# A minibinder at the surface of a sigma-70 factor

The target was the DNA-directed RNA polymerase sigma-70 factor from Micromonosporaceae.

Target sequence: MEDVTVDPRRNLAEMDDCDLVAAFDGDPEAVEEFYRRHVRGLTRYVTRVVGDGHDAADLVAAAFLAALESAAGFDPSRGEPVAWLYGIAANLIAGRNRRSGIESRALRRLWGRRPAAPDDYGRVDEQVDARRRGGGPLAELSALPPAEREVVALIVLDDLTVTEAAGVLGIRPATARMRLARARDRFTNRPQEG

Starting binder sequence: GPKLTKKERKQGKKDDARAKELLNRAVELHRLLVIDPEGLSEEDLREIEEELERIEEEIDAIIARNPRPSALFALVTAMVRFYLEAARPLL

Modelled complex:
């Protein structure tokens, strides 16, 4: 009865993402755990980038399938697994937008700062999540400059570390920390950034 | 591996193909609920709910038959369960 405290096969929760990805080929539970850890965050990210949930489910599923297929090529010395996963999703979104025509280039370059679309008002859409109607972090998020909003969203909403968020955005961790600090100053004090 | 009979391998290939079909269908049903939920009639919602229940029953049976899944199978079945879970609040 008391021997259940240590089970090597049941230490998945303690494995970091690098260990999970390295185990994809030989341990299906590692794949399932990685999916379980990241599906909600990736869904929020893709939904924010695409602007609605219309294609988000398809893109998220495709991203995890592509991650599984390419896991043997993942190099942990070059970045965080979550940044790698989000990079796959970003490539899929870019491919989708390229098929959609001229608009795709502008959206990819202006991540977090999109031109007005027929069903997009250029801010976080209040109809996307009913819980945001009560205010809180999502409402305050829309007030941030786009560069700060990108970092804060990944960390606060998607539970990424500063290093992971930096990897996703293709910026240095120091830059991500600076943007997070500026955002924090706007929330905790008067917005006198200047 | 070498422990699987010919019958078990054939069933596994059939279950893999079916799990992918169930994933595609679960994703489609979830998309219908997300795109225009107000455009769905009460009958539409009932039919979607019933189909999601059938998908859940079938995926549970498929998982139970495969105690040693491949990585792809584990991912696909986890995805089906995620979309079933995500769809319920939308009903």
């Amino acid at each position: 009865m008391e021997d259940v405290t240590v089970d090597p096969r049941r230490n998945l929760a303690e494995m970091d993402d690098c260990d999970l990805v390295a185990a994809f080929d030989g341990d299906p539970e590692a794949v399932e755990e990685f999916y379980r850890r990241h599906v909600r965050g990736l869904t929020r990210y893709v939904t924010r980038v695409v602007g609605d949930g219309h294609d988000a489910a398809d893109l998220v599923a495709a991203a995890f399938l592509a991650a599984l297929e390419s896991a043997a090529g993942f190099d942990p010395s070059r970045g965080e697994p979550v940044a790698w996963l989000y990079g796959i999703a970003a490539n899929l979104i870019a491919g989708r937008n390229r098929r959609s025509g001229i608009e795709s280039r502008a959206l990819r370059r202006l991540w977090g700062r999109r031109p007005a679309a027929p069903d997009d008002y250029g801010r976080v859409d209040e109809q996307v999540d009913a819980r945001r109607r009560g205010g809180g972090p999502l409402a305050e998020l829309s007030a941030l400059p786009p560069a700060e909003r990108e970092v804060v969203a990944l960390i606060v909403l998607d539970d990424l570390t500063v290093t992971e968020a930096a990897g996703v955005l293709g910026i240095r961790p120091a830059t991500a920390r600076m943007r997070l600090a500026r955002a924090r100053d706007r929330f905790t004090n008067r917005p006198q950034e200047g | 591996g070498p422990k699987l009979t010919k019958k078990e391998r054939k069933q596994g290939k059939k279950d893999d193909a079916r799990a992918k079909e169930l994933l595609n269908r679960a994703v489609e049903l979830h998309r219908l609920l997300v795109i225009d939920p107000e455009g769905l009639s009460e009958e539409d919602l009932r039919e979607i709910e019933e189909e999601l229940e059938r998908i859940e029953e079938e995926i549970d049976a498929i998982i139970a038959r495969n105690p040693r899944p491949s990585a792809l199978f584990a991912l696909v079945t986890a995805m089906v369960r995620f979309y079933l879970e995500a769809a319920r609040p939308l009903l």

All structures and changes in binding described here were predicted, and none was measured.

## The contact faces of helices 1 and 3

Step 1 made L75P/E85D in helix 3 of the binder. L75 lay among the target's V31, Y35, F64, L65 and L68, while E85 only grazed its R40. The pair amounted to a severe downgrade to predicted binding, and the starting sequence remained the working design. The variant could not be placed reliably on the target. Proline probably distorted the helix and removed much of a hydrophobic contact, although its effect was not separated from that of E85D.

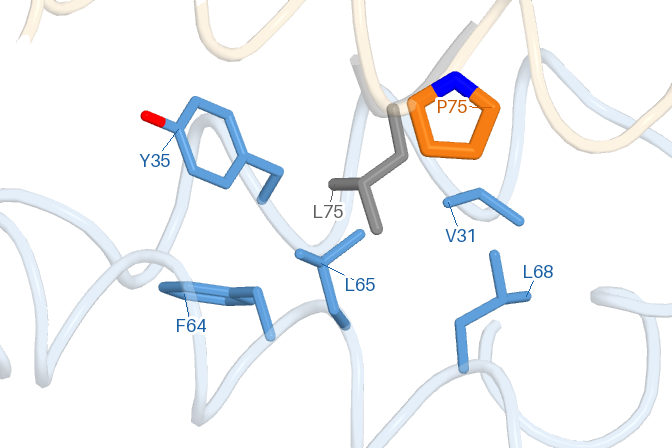
L75P laid onto the earlier pose, with the old side chain gray, the new one orange, and target V31, Y35, F64, L65 and L68 blue. These views use one predicted model apiece and draw its polar contacts as dashes; the text follows the consensus of the predictions, so the two can differ.

Step 2 introduced K20W/R31Y in helix 1. K20 had no regular partner, whereas R31 rested on target H54 and formed a salt bridge with target D58. The bottom line was improved predicted binding, and both mutations entered the working design. W20 reached the target's L65, L110 and W111, and Y31 lay against its G53 and H54. Binder A78 also gained target E32, while binder Y83 loosened from target A57. Added aromatic surface plausibly outweighed the lost salt bridge, but neither mutation could be credited alone.

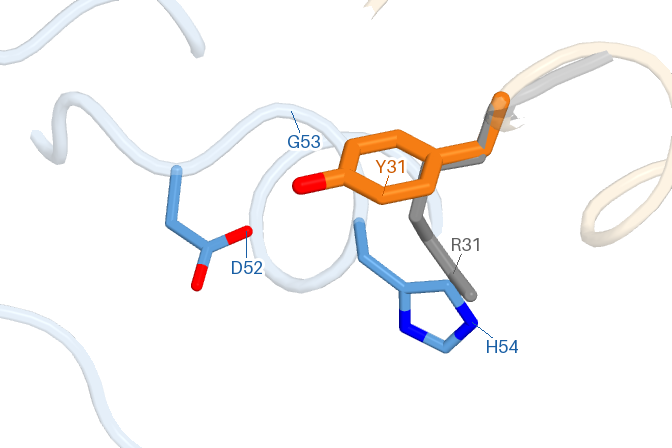
R31Y beside target D52, G53 and H54, with the old binder laid onto the new pose.

Step 3 tried W20R/L72K, replacing the tryptophan that touched target L65, L110 and W111 and a helix 3 leucine that touched target L68. With these mutations, predicted affinity fell sharply, and neither was kept. R20 found no steady partner, although K72 retained target L68 and formed a salt bridge with target E69. The binder shifted, bringing its P69 onto target P28 and taking its A78 off target Y35. Loss of the tryptophan's nonpolar contacts seemed the likelier cause.

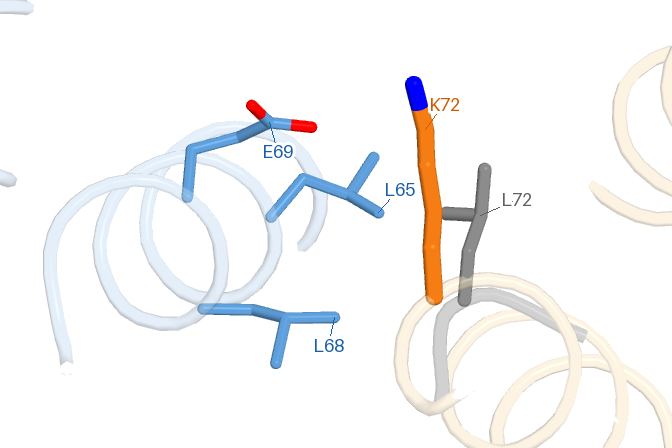
L72K with target L65, L68 and E69.

## Around the start of helix 3

Step 4 combined L72I/A74Q, at residues that met target L68 and P28, respectively. This was best read as a large downgrade to modelled binding, and the pair was dropped. No dependable arrangement of the complex emerged, so there were no new contacts to interpret. Isoleucine branches close to the backbone and suits a helix less well than leucine, while glutamine would put a longer, polar group beside the target's proline. Either could have contributed.

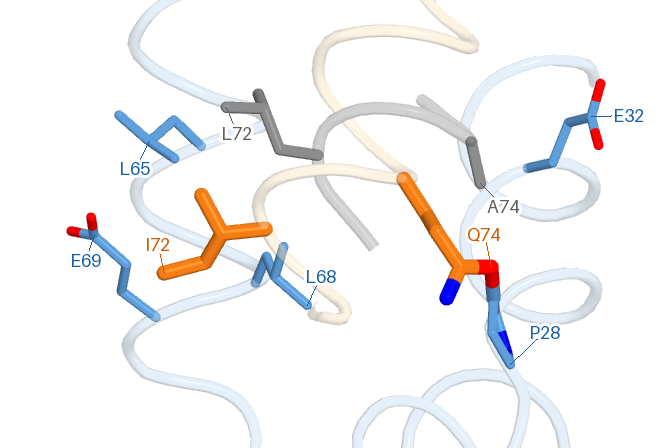
L72I/A74Q with target P28, E32, L65, L68 and E69.

Step 5 made N24G/A74L, where N24 of helix 1 had touched target W111 and A74 had touched target P28. On balance, predicted binding was essentially unaffected, and the working design stood. G24 lost its contact, while L74 reached both P28 and E29 of the target. Binder A71 gained target P28 and V31, and binder A78 lost target E32. Gains and losses may have cancelled, and position 74 apparently had room for a larger nonpolar residue.

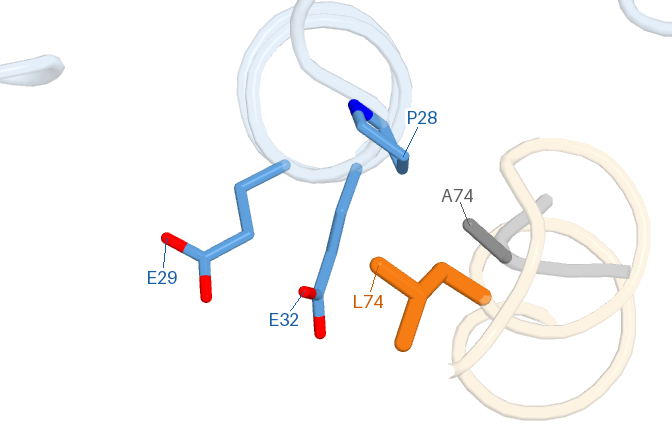
A74L beside target P28, E29 and E32.

Step 6 tested R68K/L72R. Binder R68, in a loop, had no lasting contact, and L72 leaned on target L68. With this pair, computed affinity stayed about where it was, and the mutations were not adopted. R72 lay against target L65 and formed a salt bridge with target E69, while binder A78 lost target Y35. Position 72 could thus accept a long, positively charged residue, which strengthened the suspicion that W20R had caused the decline in step 3.

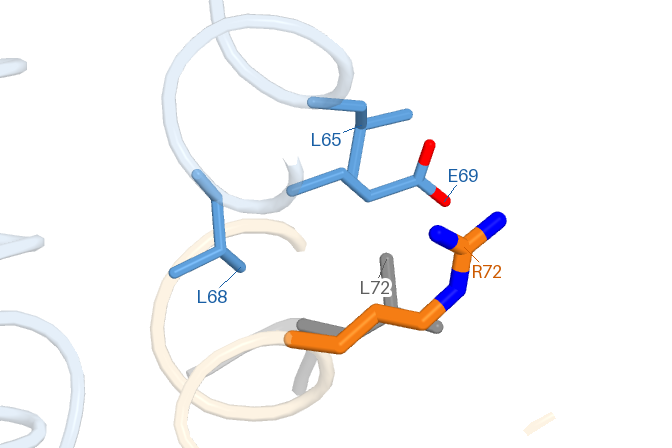
L72R with target L65, L68 and E69.

Step 7 introduced W20V/A71F. W20 had spanned target L65, L110 and W111, and A71 had sat against target L68. The change counted as a major downgrade to predicted binding and was set aside. The model gave no trustworthy placement for the binder. Valine was probably too short to replace the tryptophan ring, and phenylalanine may have crowded the start of helix 3, but their shares of the loss were unknown.

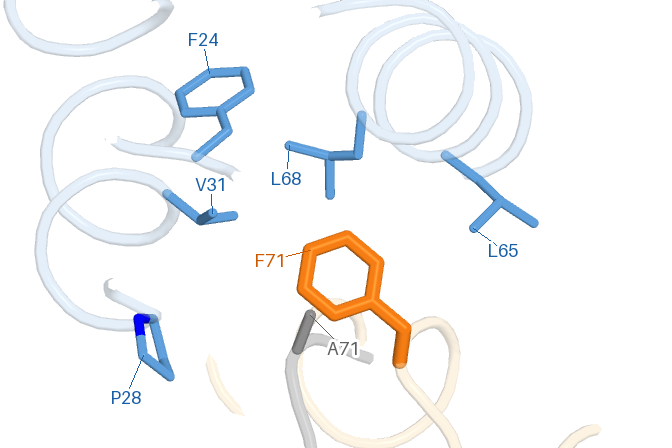
A71F among target F24, P28, V31, L65 and L68.

## The binder's loops and neighbouring helices

Step 8 made D16T/P69H. D16, in helix 1, had no steady partner, and P69, in the loop before helix 3, only brushed target P28. The net result was improved predicted binding, and both mutations joined K20W/R31Y in the working design. H69 settled against target P28, and the binder shifted, with its V27 now meeting target A57. T16 made no regular contact. The fit of histidine against the proline ring offered the more direct explanation, although an indirect contribution from T16 remained possible.

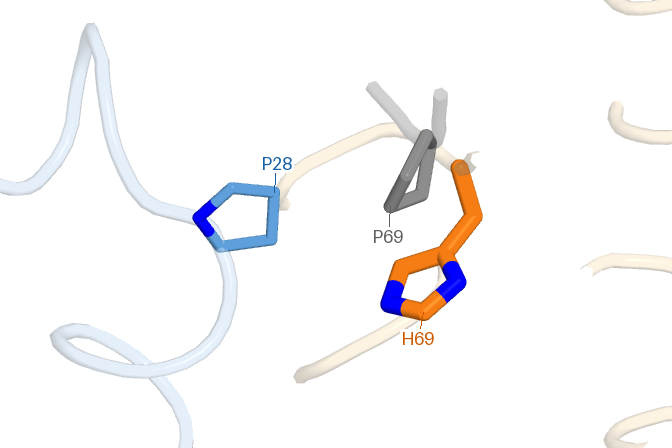
P69H beside target P28.

Step 9 tried H69W/L75M, altering the loop contact with target P28 and the leucine seated among target V31, Y35, F64, L65 and L68. With these mutations, predicted affinity fell, and they were not kept. In a shifted complex, W69 touched target F24, D25 and L68 and hydrogen-bonded to the F24 backbone. M75 gained target A61 but lost V31 and L65. Binder A74 picked up target V31, while binder L72 left target L68. The new loop contacts apparently failed to compensate for a disturbed fit along helix 3.

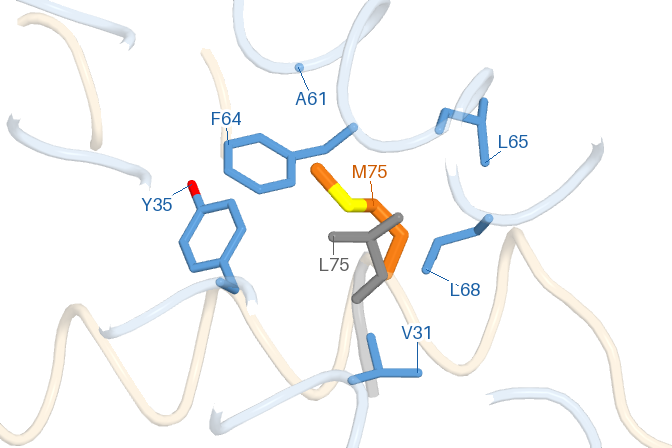
L75M among target V31, Y35, A61, F64, L65 and L68.

Step 10 introduced V34D/D36M in helix 1 and the loop after it, where neither residue had a consistent target contact. The outcome was a downgrade to computed binding, and the working design was retained. D34 only skimmed target R123, and M36 found no partner. The contacts did not explain the loss, though aspartate is generally a poor helix former.

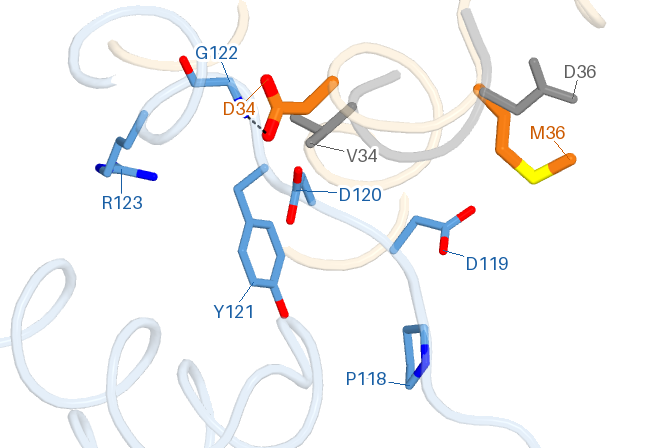
V34D/D36M with the target segment from P118 to R123.

Step 11 tested W20M/M79I. In the working design, W20 now rested on target L65, and M79 of helix 3 lay across target Y35 and A61. The bottom line was much poorer predicted binding, so neither mutation was carried forward. M20 had no steady contact, I79 kept only target Y35, and the binder moved, separating its L72 from target L68. Both replacements were hydrophobic, which suggested that reach and shape mattered at one or both positions.

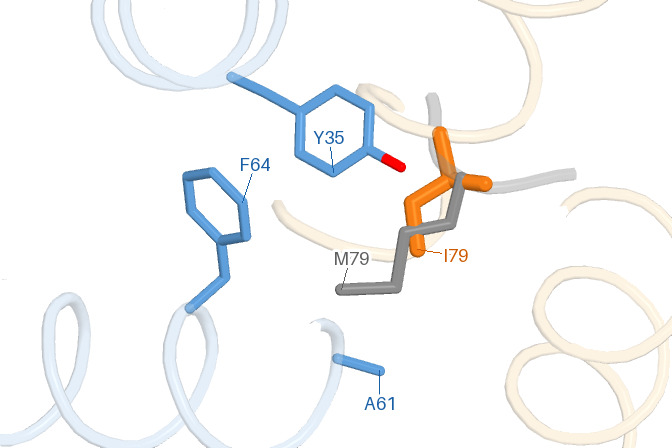
M79I with target Y35, A61 and F64.

Step 12 made H69P/R81Y, restoring proline where histidine had met target P28 and replacing a helix 3 arginine that had no regular partner. With this pair, modelled affinity fell steeply, and the working design stood. P69 still touched target P28, and Y81 made no lasting contact. The binder shifted, its A74 gaining target E32 and its V27 losing target A57. This was consistent with H69 helping to set the binder's orientation, although R81Y could also have been responsible.

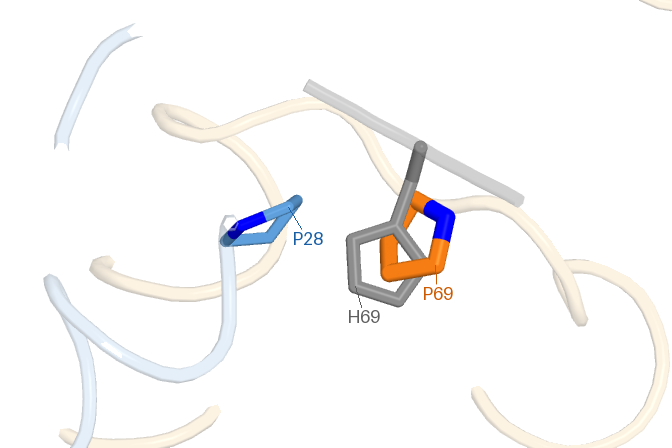
H69P beside target P28.

## The flanks of the helix 3 contact

Step 13 combined A71W/Y83T. A71 had touched target L68, while Y83 made only glancing contact with target Y35 and A57. The pair represented a downgrade to predicted binding and was discarded. W71 reached target F24, L68 and E69, and T83 had no steady partner. As the binder moved, its I35 met target T43, its F82 met target R36, and its R81 formed a salt bridge with target E32. However, binder H69 and A74 left target P28, and binder L72 left target L68. The bulky tryptophan may have levered that region away.

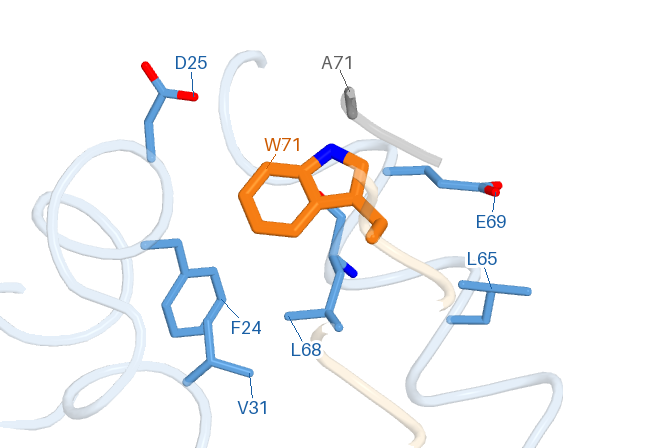
A71W with target F24, D25, V31, L65, L68 and E69, the old binder laid onto the new pose.

Step 14 tried H69L/L72P, at residues that rested on target P28 and L68, respectively. The upshot was far poorer computed binding, and the pair was not adopted. Each new residue kept the same partner, though the binder shifted, so the contacts alone said little. Proline lacks a backbone amide hydrogen and restricts the chain's geometry, and it may have altered the start of helix 3. Removing the histidine may also have mattered.

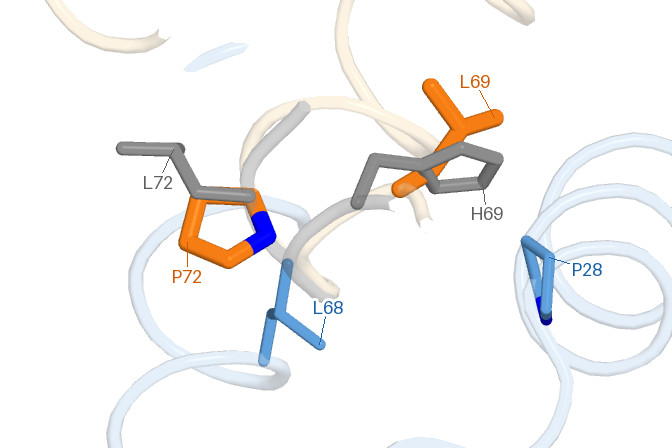
H69L/L72P with target P28 and L68, the old binder laid onto the new pose.

Step 15 introduced A71E/A74L, changing the alanines that faced target L68 and P28. With these mutations, predicted affinity dropped greatly, and both were left behind. No reliable bound structure was obtained. Because A74L had been tolerated alongside N24G in an earlier working design, suspicion fell mainly on E71, which would have brought a charged group against a largely nonpolar patch.

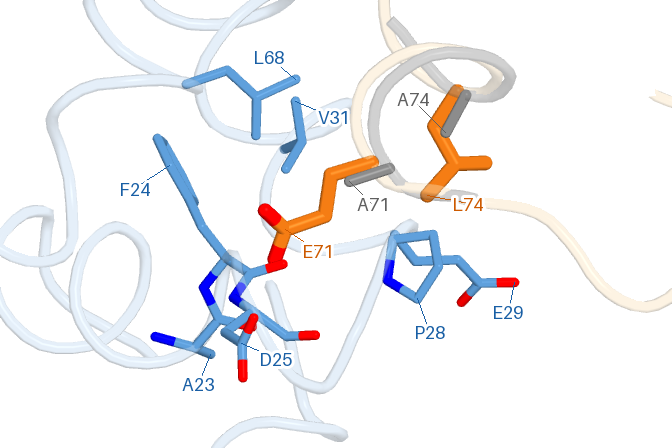
A71E/A74L laid onto the earlier pose, with target residues including F24, D25, P28, E29 and L68.

Step 16 made A71K/A74Q at the same alanines, again opposite target L68 and P28. This was a heavy downgrade to expected binding, and the working design was unchanged. The binder's position was again uncertain. Variants with either charge at position 71 had now fared badly, as might follow from burying a long, charged side chain. Yet A74Q had also appeared in step 4, so lysine could not take the blame alone.

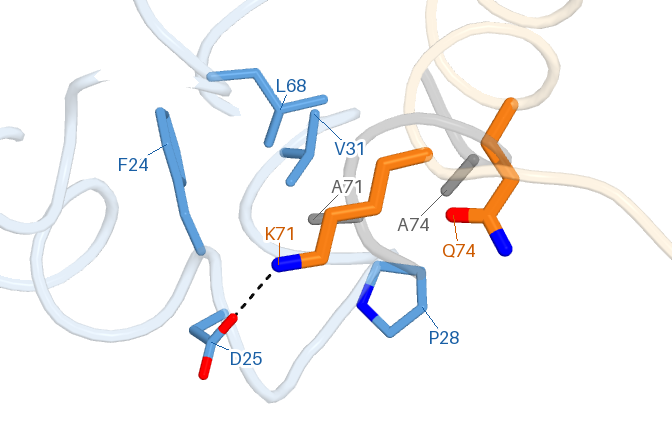
A71K/A74Q with target F24, D25, P28, V31 and L68.

Step 17 tested D36N/Y83E. The loop residue D36 had no steady partner, and Y83 lightly touched target Y35 and A57. The overall result was poorer predicted binding, and the mutations were not retained. N36 remained unengaged, while E83 formed a salt bridge with target R114. The binder shifted, and its Y31 lost target G53. The new charge pair may have favored a less snug orientation, or the tyrosine may have contributed more than its light contacts implied.

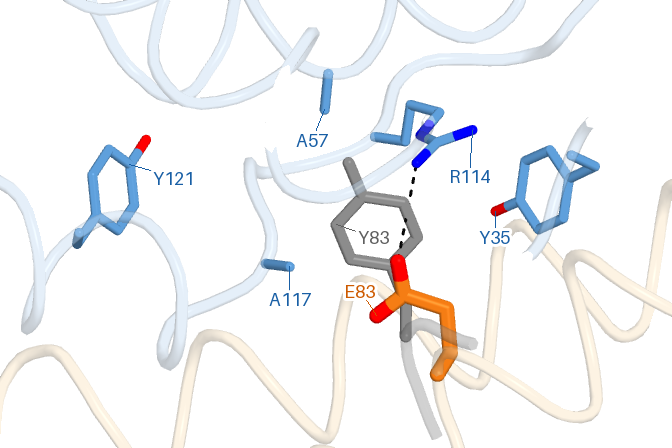
Y83E with target Y35, A57, R114, A117 and Y121.

Step 18 combined A71M/F82Q. A71 had adjoined target L68, and F82 had lain against target Y35, V39 and R40. With this pair, computed affinity fell a long way, and the working design stood. The variant had no convincing placement on the target. Glutamine would have been a poor substitute for a broad aromatic face, and methionine may have crowded the alanine's site, but the two effects could not be separated.

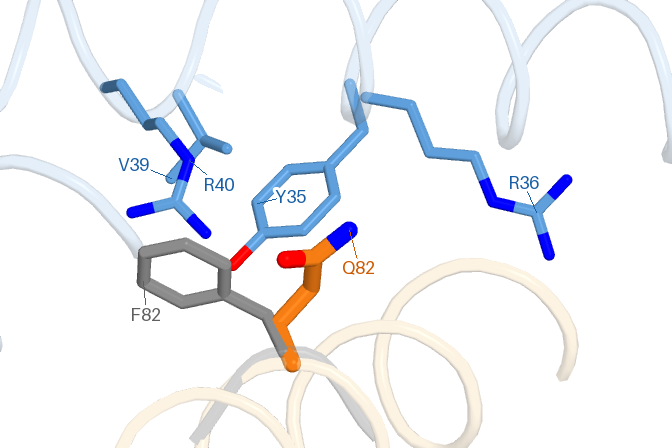
F82Q laid onto the earlier pose, with target Y35, R36, V39 and R40.

## The interface as a whole

The best design carried D16T/K20W/R31Y/P69H. It was predicted to bind far better than the starting sequence, and its interface was modelled with confidence.

Final binder sequence: GPKLTKKERKQGKKDTARAWELLNRAVELHYLLVIDPEGLSEEDLREIEEELERIEEEIDAIIARNPRHSALFALVTAMVRFYLEAARPLL

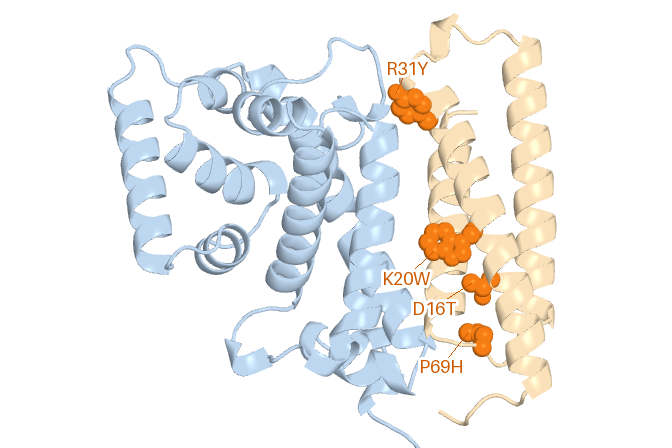
The final complex, with the target pale blue, the binder pale orange, and side chains that differ from the start as orange spheres.

The predictions favored a largely nonpolar face on binder helix 3. At its center, L75 fitted among target V31, Y35, F64, L65 and L68. Farther along, the flexible M79 reached target Y35 and A61, the aromatic F82 covered target Y35, V39 and R40, and the small A78 sat against target E32 and Y35. Binder position 71 appeared to need a small residue, since every variant that enlarged it fared worse. Positions 72 and 74 allowed some latitude, accepting arginine and leucine, respectively, in one variant each.

Around that face, the predictions favored rings on the binder: W20 against target L65, Y31 against target G53 and H54, and H69 against target P28, supported by V27 on target A57. They disfavored variants with proline at binder position 72 or 75, glutamine at 74, or replacements for W20, H69, L75, M79, F82 or Y83. Because the mutations came in pairs, these preferences remained inferences. Overall, preserving the close fit of nonpolar and aromatic side chains served predicted binding better than adding salt bridges at the edges.